The binder, a nanobody, covers a surface of an HxlR-type helix-turn-helix protein from Actinomycetes that is formed by two strands, the proline-rich loop between them and the neighbouring helices. All structures and effects described here come from computation, and none has been measured in an experiment.

Target sequence: MKDCPSRTVLDVLANKWSLYVLGLLRRHERPLRFTELRRRIEGVTQKSLTQALRNLERDGLISRTVYPTIPPRVEYALTDLGVEAGTLTTAIADWSLTNAARVHAARAAYDDRPADQP

Starting nanobody sequence: DVQLVESGGGLVQAGGSLRLSCAASGFTFSDDTMYWGRQAPGKGREWVSAISPKGKHTAYASSVKGRFTISRDNAKNTLYLQMNNLKPEDTALYYCAKIKTEDDNSDYWGQGTQVTVSS

Predicted complex (target, then binder):
């Protein structure tokens, strides 16, 4: 019996930064540092990225490892659950990218409609 | 809500020893990698030592290796730094730290404890 994956996927889709983090970690197939993630996600602020990483860690989709080294080293990696979620969110992200113009056009047409009358 | 309170600093002659303590509260101490850092007058911050959550792995800056020993007591939520063979260049404000979740060079640290080594 599968848990309710639509709730977890919907929560990730509600935060685009979380979707981008999962995608980057999946694509690189290795742990990444905060500065690597921030550099590769155009437009993300430090605050938004921090919150996304915290939420993903809290949900068990990524792990955060602080290595006992001088200087300090902090890395983020997908968990097994994060790999599963990343497969699904990548498909959704790819569809969204491919179809953005179609969705925008439909949205514009809808917004130009006169309001319905009873 | 994270609190780190250092103690045990003081004035000591070159060649002497001091033991620093850091009382931790507001987080699960036994789950975190902990650090000692220091800042000398007019200098930037320098990382001194690190210890893994269970104490199995430690690391030291080259300037203190062999002279300083980091340890922790997870039952008492306390971090320690044993400093032996102190030198005048060890004079600094010493602070314990944990790394924030958003940056690999960020820390959460206390007010520090002054160590002054006379020549």

Residues are numbered sequentially along each chain, not by an antibody scheme. In the starting design, binder Thr33 and Tyr35 in CDR1 hydrogen bond to the backbone of target Val66 and Tyr67, respectively. Framework Trp47 lies against target Ile70, Pro71 and Pro72. In CDR2, Ala50 and Ser52 meet target Pro68, and Ala59 meets target Thr69. CDR3 makes backbone hydrogen bonds to target Arg64 through Ile99 and Lys100.

## Candidate 1

Changing Ala50 to Leu, Asp103 to Gly and Asp104 to Thr makes the modelled interaction much weaker. No reliable binding arrangement is predicted, and the start remains the working design. Binder Ala50 had rested on target Pro68, while the aspartates made little or no contact. Leucine may crowd the target loop, but the three effects cannot be separated.

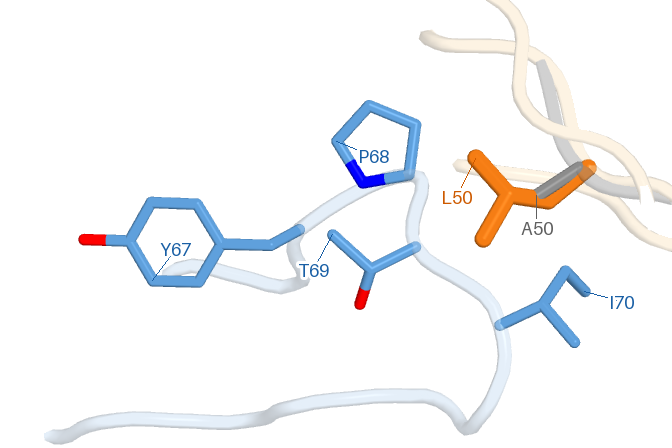
Ala50 to Leu, overlaid on the earlier pose, with the old side chain in gray, the new one in orange and target Tyr67 through Ile70 in blue. These views use one predicted model apiece and draw its polar contacts as dashes; the text goes by what most predictions agree on, which may be fewer bonds.

## Candidate 2

With Tyr35 to Phe, the modelled interaction gets stronger. The ring still lies against target Val66 and Pro72, although the hydrogen bond to the Tyr67 backbone goes with the hydroxyl. In this setting, nonpolar packing seems to matter more than that bond. The edit enters the working design.

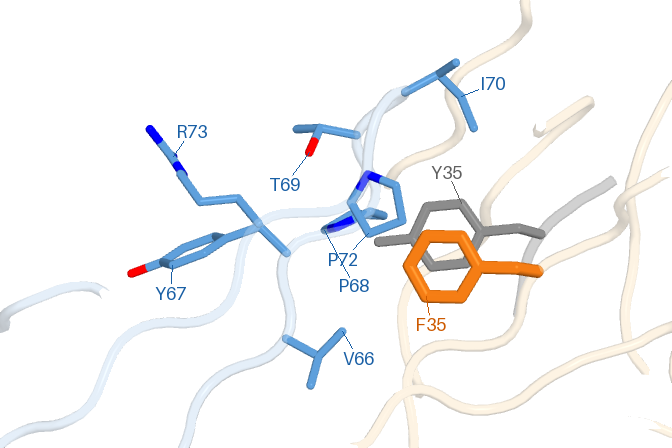
Tyr35 to Phe beside target Val66, Tyr67 and Pro72.

## Candidate 3

His57 to Lys, in CDR2, gives a much weaker modelled interaction and is discarded. The histidine only grazed target Pro68, yet the lysine variant cannot be placed with confidence. So marginal a contact does not explain the size of the loss.

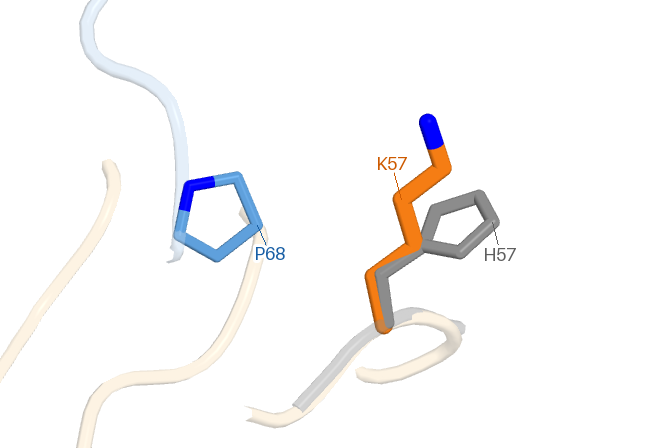
His57 to Lys near target Pro68, overlaid on the earlier pose.

## Candidate 4

After Glu102 to Ile, the modelled interaction is far weaker. This CDR3 glutamate lay against target Val74 and hydrogen bonded to its backbone. A branched, nonpolar side chain may be unable to support that arrangement, though the variant yields no dependable structure to check. The working design keeps glutamate.

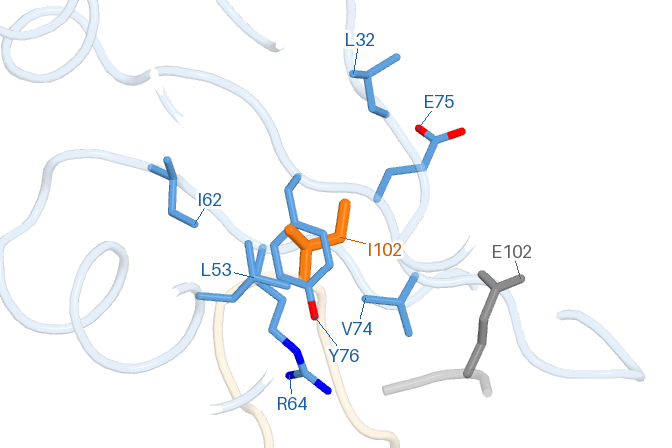
Glu102 to Ile on the earlier pose, near target Arg64, Val74 and Tyr76.

## Candidate 5

Glu102 to Met, Asp103 to Ile and Asp104 to Leu together weaken the modelled interaction greatly. Of the original residues, only binder Glu102 was firmly engaged, at target Val74, while Asp103 brushed target Phe34, Thr35 and Gln46. No convincing complex is predicted, which suggests that this acidic stretch tolerates a wholly hydrophobic replacement poorly. None of the edits is kept.

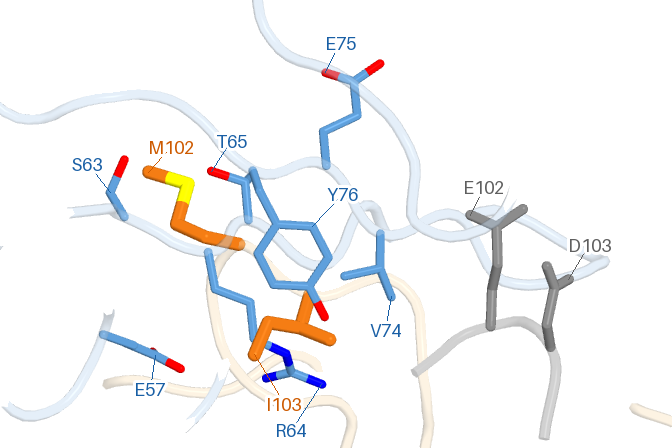
Glu102 to Met and Asp103 to Ile on the earlier pose, near target Arg64, Val74 and Tyr76.

## Candidate 6

Combining Thr33 to Val, Phe35 to Tyr and Asp107 to Phe strengthens the modelled interaction, and all three edits are carried forward. Binder Val33 gives up threonine's hydrogen bond but adds target Tyr67 to its packing against Val66 and Pro68. The restored Tyr35 regains its bond to the target Tyr67 backbone and stays on Pro72, though it leaves Val66. Binder Phe107 also reaches Pro72, whereas the aspartate had no stable contact.

CDR3 settles differently as well. Its Ile99 moves from target Val66 and Pro72 to Val74, and Thr101 takes over Ile99's backbone bond to target Arg64. In CDR2, Ala50 gains target Thr69. Better nonpolar coverage of the loop is a plausible cause, but no single edit can take the credit.

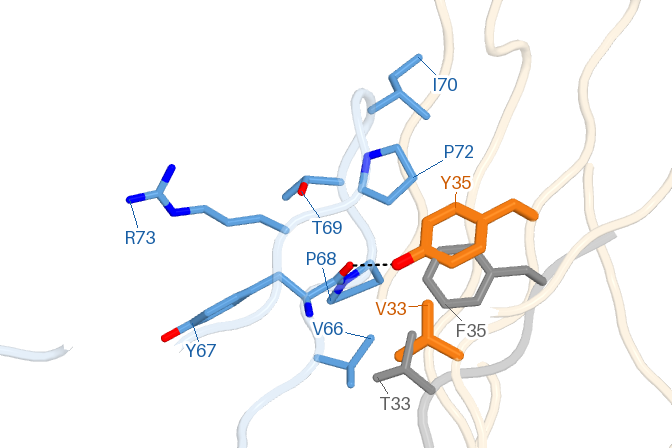
Phe35 to Tyr and Thr33 to Val beside target Val66, Tyr67, Pro68 and Pro72.

## Candidate 7

With Ala50 to Gly, Glu102 to Asp and Asn105 to Asp, the modelled interaction gets weaker, so the working design stands. Glycine loses alanine's packing on target Pro68 and Thr69. Binder Glu102 by now lies among target Phe34, Thr50, Leu53, Arg54 and Tyr76. The shorter aspartate preserves its salt bridge to Arg54 and backbone bond to Tyr76, but packs against only Thr50 and Arg54. Binder position 105 loses just a faint touch on target Thr35, so reduced packing is the likelier cost.

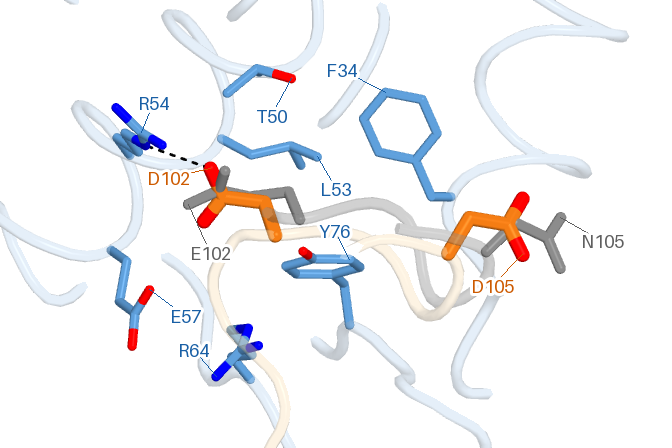
Glu102 to Asp and Asn105 to Asp, with target Phe34, Thr50, Arg54 and Tyr76.

## Candidate 8

Ala50 to Gly and Glu102 to Asp, joined by Asp104 to Pro, leave the modelled interaction much weaker and are not retained. Packing again thins at binder positions 50 and 102. Binder Asp104 had formed a salt bridge with target Arg33 and a hydrogen bond to the Val74 backbone; proline makes neither and sits against target Phe34 and Tyr76. The bond from binder Thr101 to target Arg64 also disappears, suggesting a wider disturbance of CDR3.

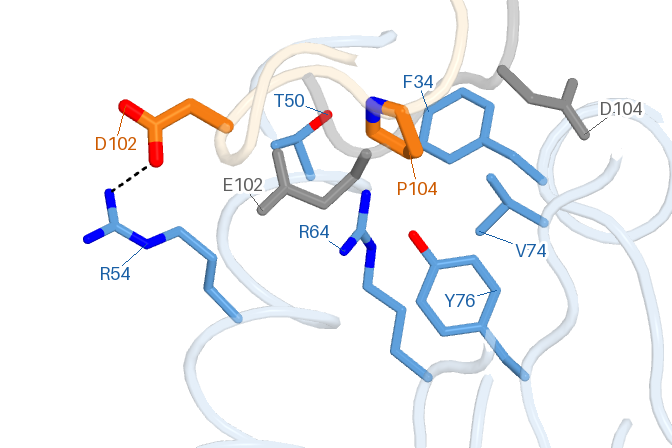
Glu102 to Asp and Asp104 to Pro near target Phe34, Arg54 and Tyr76, with the old binder overlaid on the new pose.

## Candidate 9

On its own, Ala50 to Gly weakens the modelled interaction. Alanine fits against target Pro68 and Thr69, whereas glycine only skims Pro68 and Ile70. The methyl group appears to fill a small space beside the loop, and it stays in the working design.

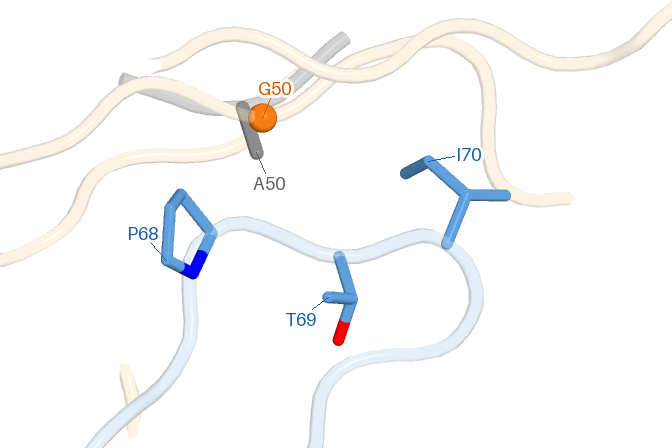
Ala50 to Gly beside target Pro68, Thr69 and Ile70.

## Candidate 10

Val33 to Leu, Tyr35 to Val and Ala50 to Ser produce a far weaker modelled interaction and are set aside. The original residues all meet the target between Val66 and Pro72, and the variant has no trustworthy placement. Lengthening one side chain, removing a ring and adding a hydroxyl may jointly spoil the fit to this stretch.

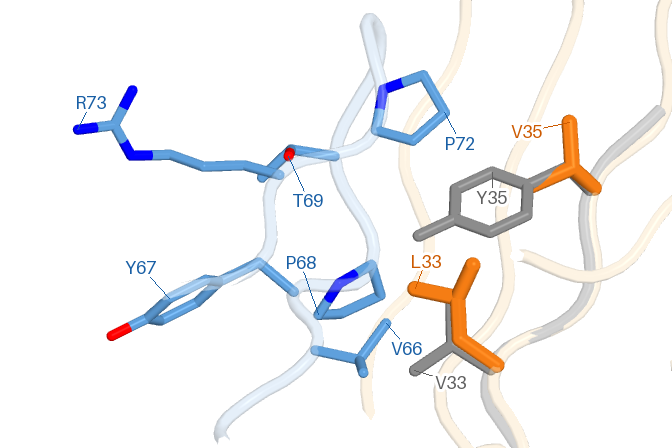
Val33 to Leu and Tyr35 to Val on the earlier pose, beside target Val66, Tyr67, Pro68 and Pro72.

## Candidate 11

Ser106 to Tyr makes the modelled interaction stronger and joins the working design. The serine had no persistent contact, and the tyrosine only brushes target Gln46, so the contacts do not account for the gain. An effect on the shape of CDR3 is possible.

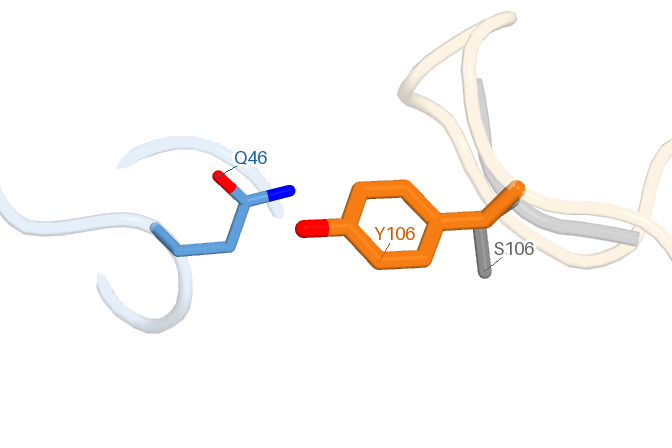
Ser106 to Tyr near target Gln46.

## Candidate 12

When Tyr35 to Ile, Thr101 to Trp and Asp104 to Ile are combined, the modelled interaction becomes much weaker. No credible complex emerges, and the edits are dropped. Isoleucine cannot reproduce the side-chain bonding of binder Tyr35 to target Tyr67, or of binder Asp104 to target Arg33. Tryptophan also adds bulk where CDR3 meets target Arg64. Any of these could contribute.

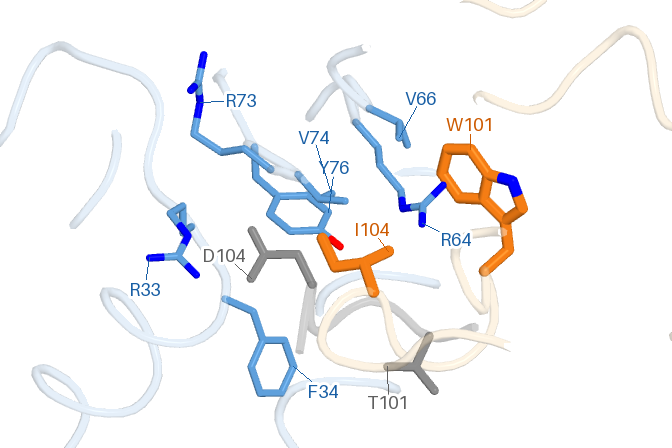
Asp104 to Ile and Thr101 to Trp on the earlier pose, near target Arg33, Arg64 and Val74.

## Candidate 13

Ala50 to Gly, now in the presence of binder Tyr106, weakens the modelled interaction sharply. Close contact with target Pro68 and Thr69 is lost as before. In addition, binder Val33 leaves target Tyr67 and binder Glu102 leaves target Thr50, which may explain the larger penalty. Alanine is retained.

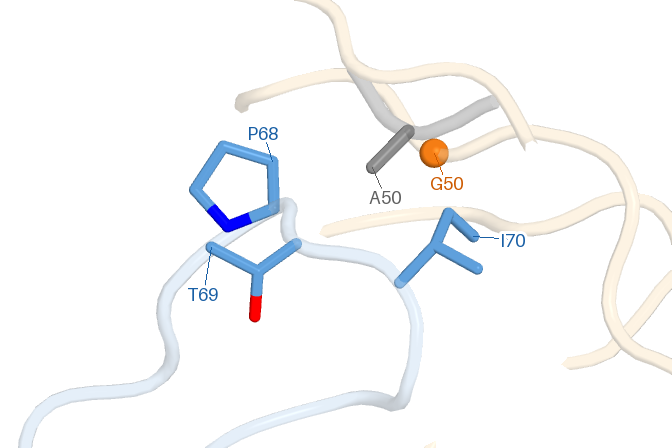
Ala50 to Gly with target Pro68, Thr69 and Ile70.

## Candidate 14

Val33 to Ile, Thr101 to Arg and Glu102 to Asp result in a much weaker modelled interaction and are not adopted. Binder Ile33 and Arg101 maintain their predecessors' contacts. Asp102 holds the salt bridge to target Arg54 and the backbone bond to Tyr76, but no longer packs against Phe34, Thr50, Leu53 or Tyr76. That is the clearest structural loss, although the other edits may share responsibility.

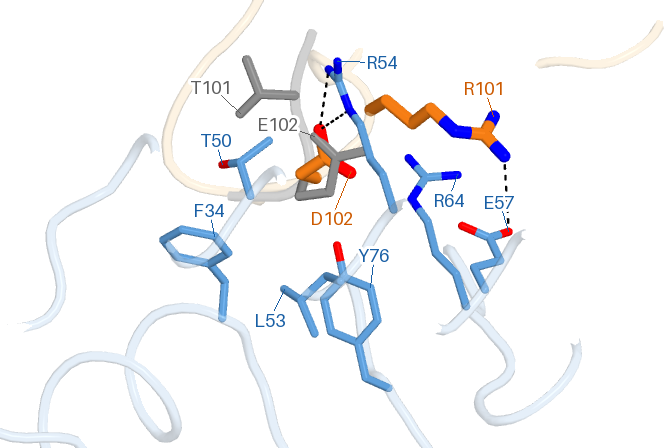
Glu102 to Asp and Thr101 to Arg among target Phe34, Arg54, Arg64 and Tyr76.

## Candidate 15

With Phe107 to Val, the modelled interaction gets far weaker. The ring had rested on target Pro72, while valine makes no lasting contact. Binder Ile99 picks up Pro72, apparently without compensating, and binder Glu102 loses target Phe34. Position 107 seems to need the reach of a large side chain, and phenylalanine stays.

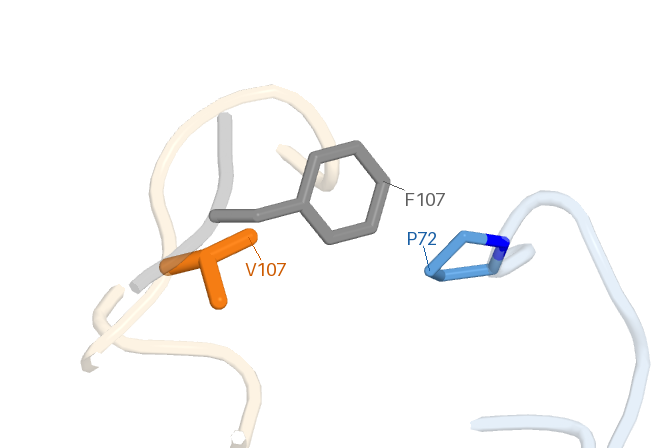
Phe107 to Val beside target Pro72.

## Candidate 16

Asp104 to Tyr greatly weakens the modelled interaction and is rejected. The aspartate paired with target Arg33, lay against Arg73 and Val74, and bonded to the Val74 backbone. Tyrosine exchanges all of this for a glancing contact with target Thr50. Binder Ile99, Thr101 and Glu102 lose contacts too, suggesting that the small acidic residue anchors much of CDR3.

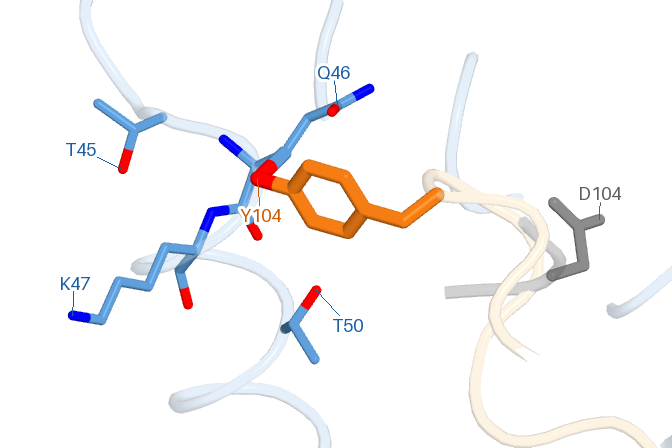
Asp104 to Tyr near target Gln46 and Thr50, with the old binder overlaid on the new pose.

## Candidate 17

Made alone, Glu102 to Asp gives a weaker modelled interaction. Aspartate keeps the salt bridge to target Arg54, and even adds one to Arg64 and a further hydrogen bond to Tyr76. It no longer packs against target Thr50 and Leu53, however. Glutamate's longer reach toward this helix appears to outweigh the added polar contacts, and the working design is unchanged.

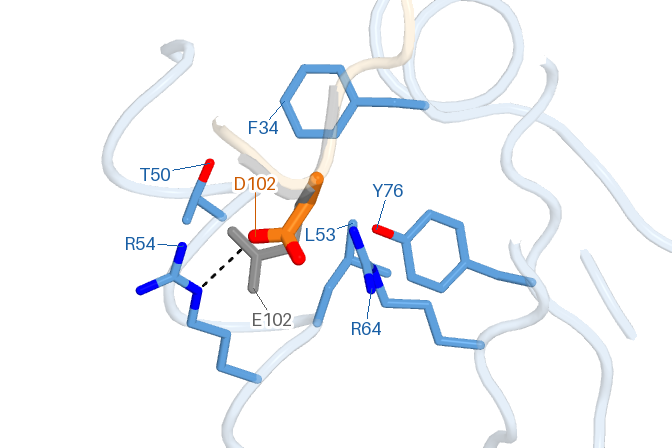
Glu102 to Asp among target Thr50, Leu53, Arg54, Arg64 and Tyr76.

## Candidate 18

Following Val33 to Ile, Ala59 to Ser and Asp103 to Met, the modelled interaction is much weaker, and the edits are not kept. Binder Asp103 had lain against target Phe34 and hydrogen bonded to Gln46, a bond that methionine is poorly suited to replace. The other edits alter side chains facing target Val66 through Thr69. Without a reliable predicted complex, the cause remains unresolved.

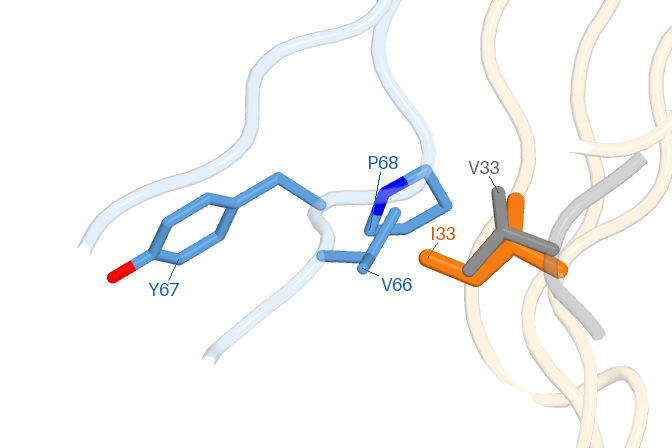
Val33 to Ile beside target Val66, Tyr67 and Pro68.

## The final design and what the target favors

The best design is candidate 11, whose modelled interaction is much stronger than that of the start. It carries Thr33 to Val, Ser106 to Tyr and Asp107 to Phe, and its interface is predicted with moderate confidence.

Final sequence: DVQLVESGGGLVQAGGSLRLSCAASGFTFSDDVMYWGRQAPGKGREWVSAISPKGKHTAYASSVKGRFTISRDNAKNTLYLQMNNLKPEDTALYYCAKIKTEDDNYFYWGQGTQVTVSS

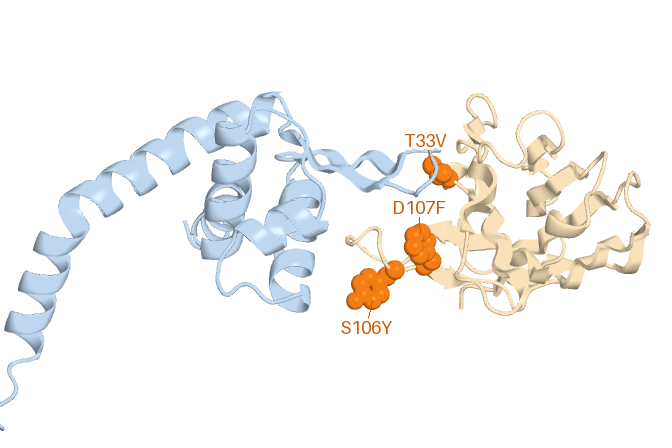
The final complex, with the target in pale blue, the binder in pale orange and the side chains that differ from the start as orange spheres.

Along the target stretch from Val66 to Pro72, the predictions favor closely fitted, largely nonpolar binder side chains: valine at 33, alanine at 50 and aromatic rings at 35 and 107, alongside the unvaried Trp47. Both phenylalanine and tyrosine at 35 appear in improved designs.

Toward the helices and the adjoining strand, they favor an acidic CDR3. Binder position 102 is best served by glutamate, which pairs with target Arg54 while reaching Thr50 and Leu53, and position 104 by aspartate, which links target Arg33 and the Val74 backbone. Binder Tyr106 also helps, for reasons the contacts leave open.

The predictions argue against shortening binder residues 50, 102 or 107, placing lysine at 57, or exchanging the acids at 102 and 104 for hydrophobic or aromatic side chains.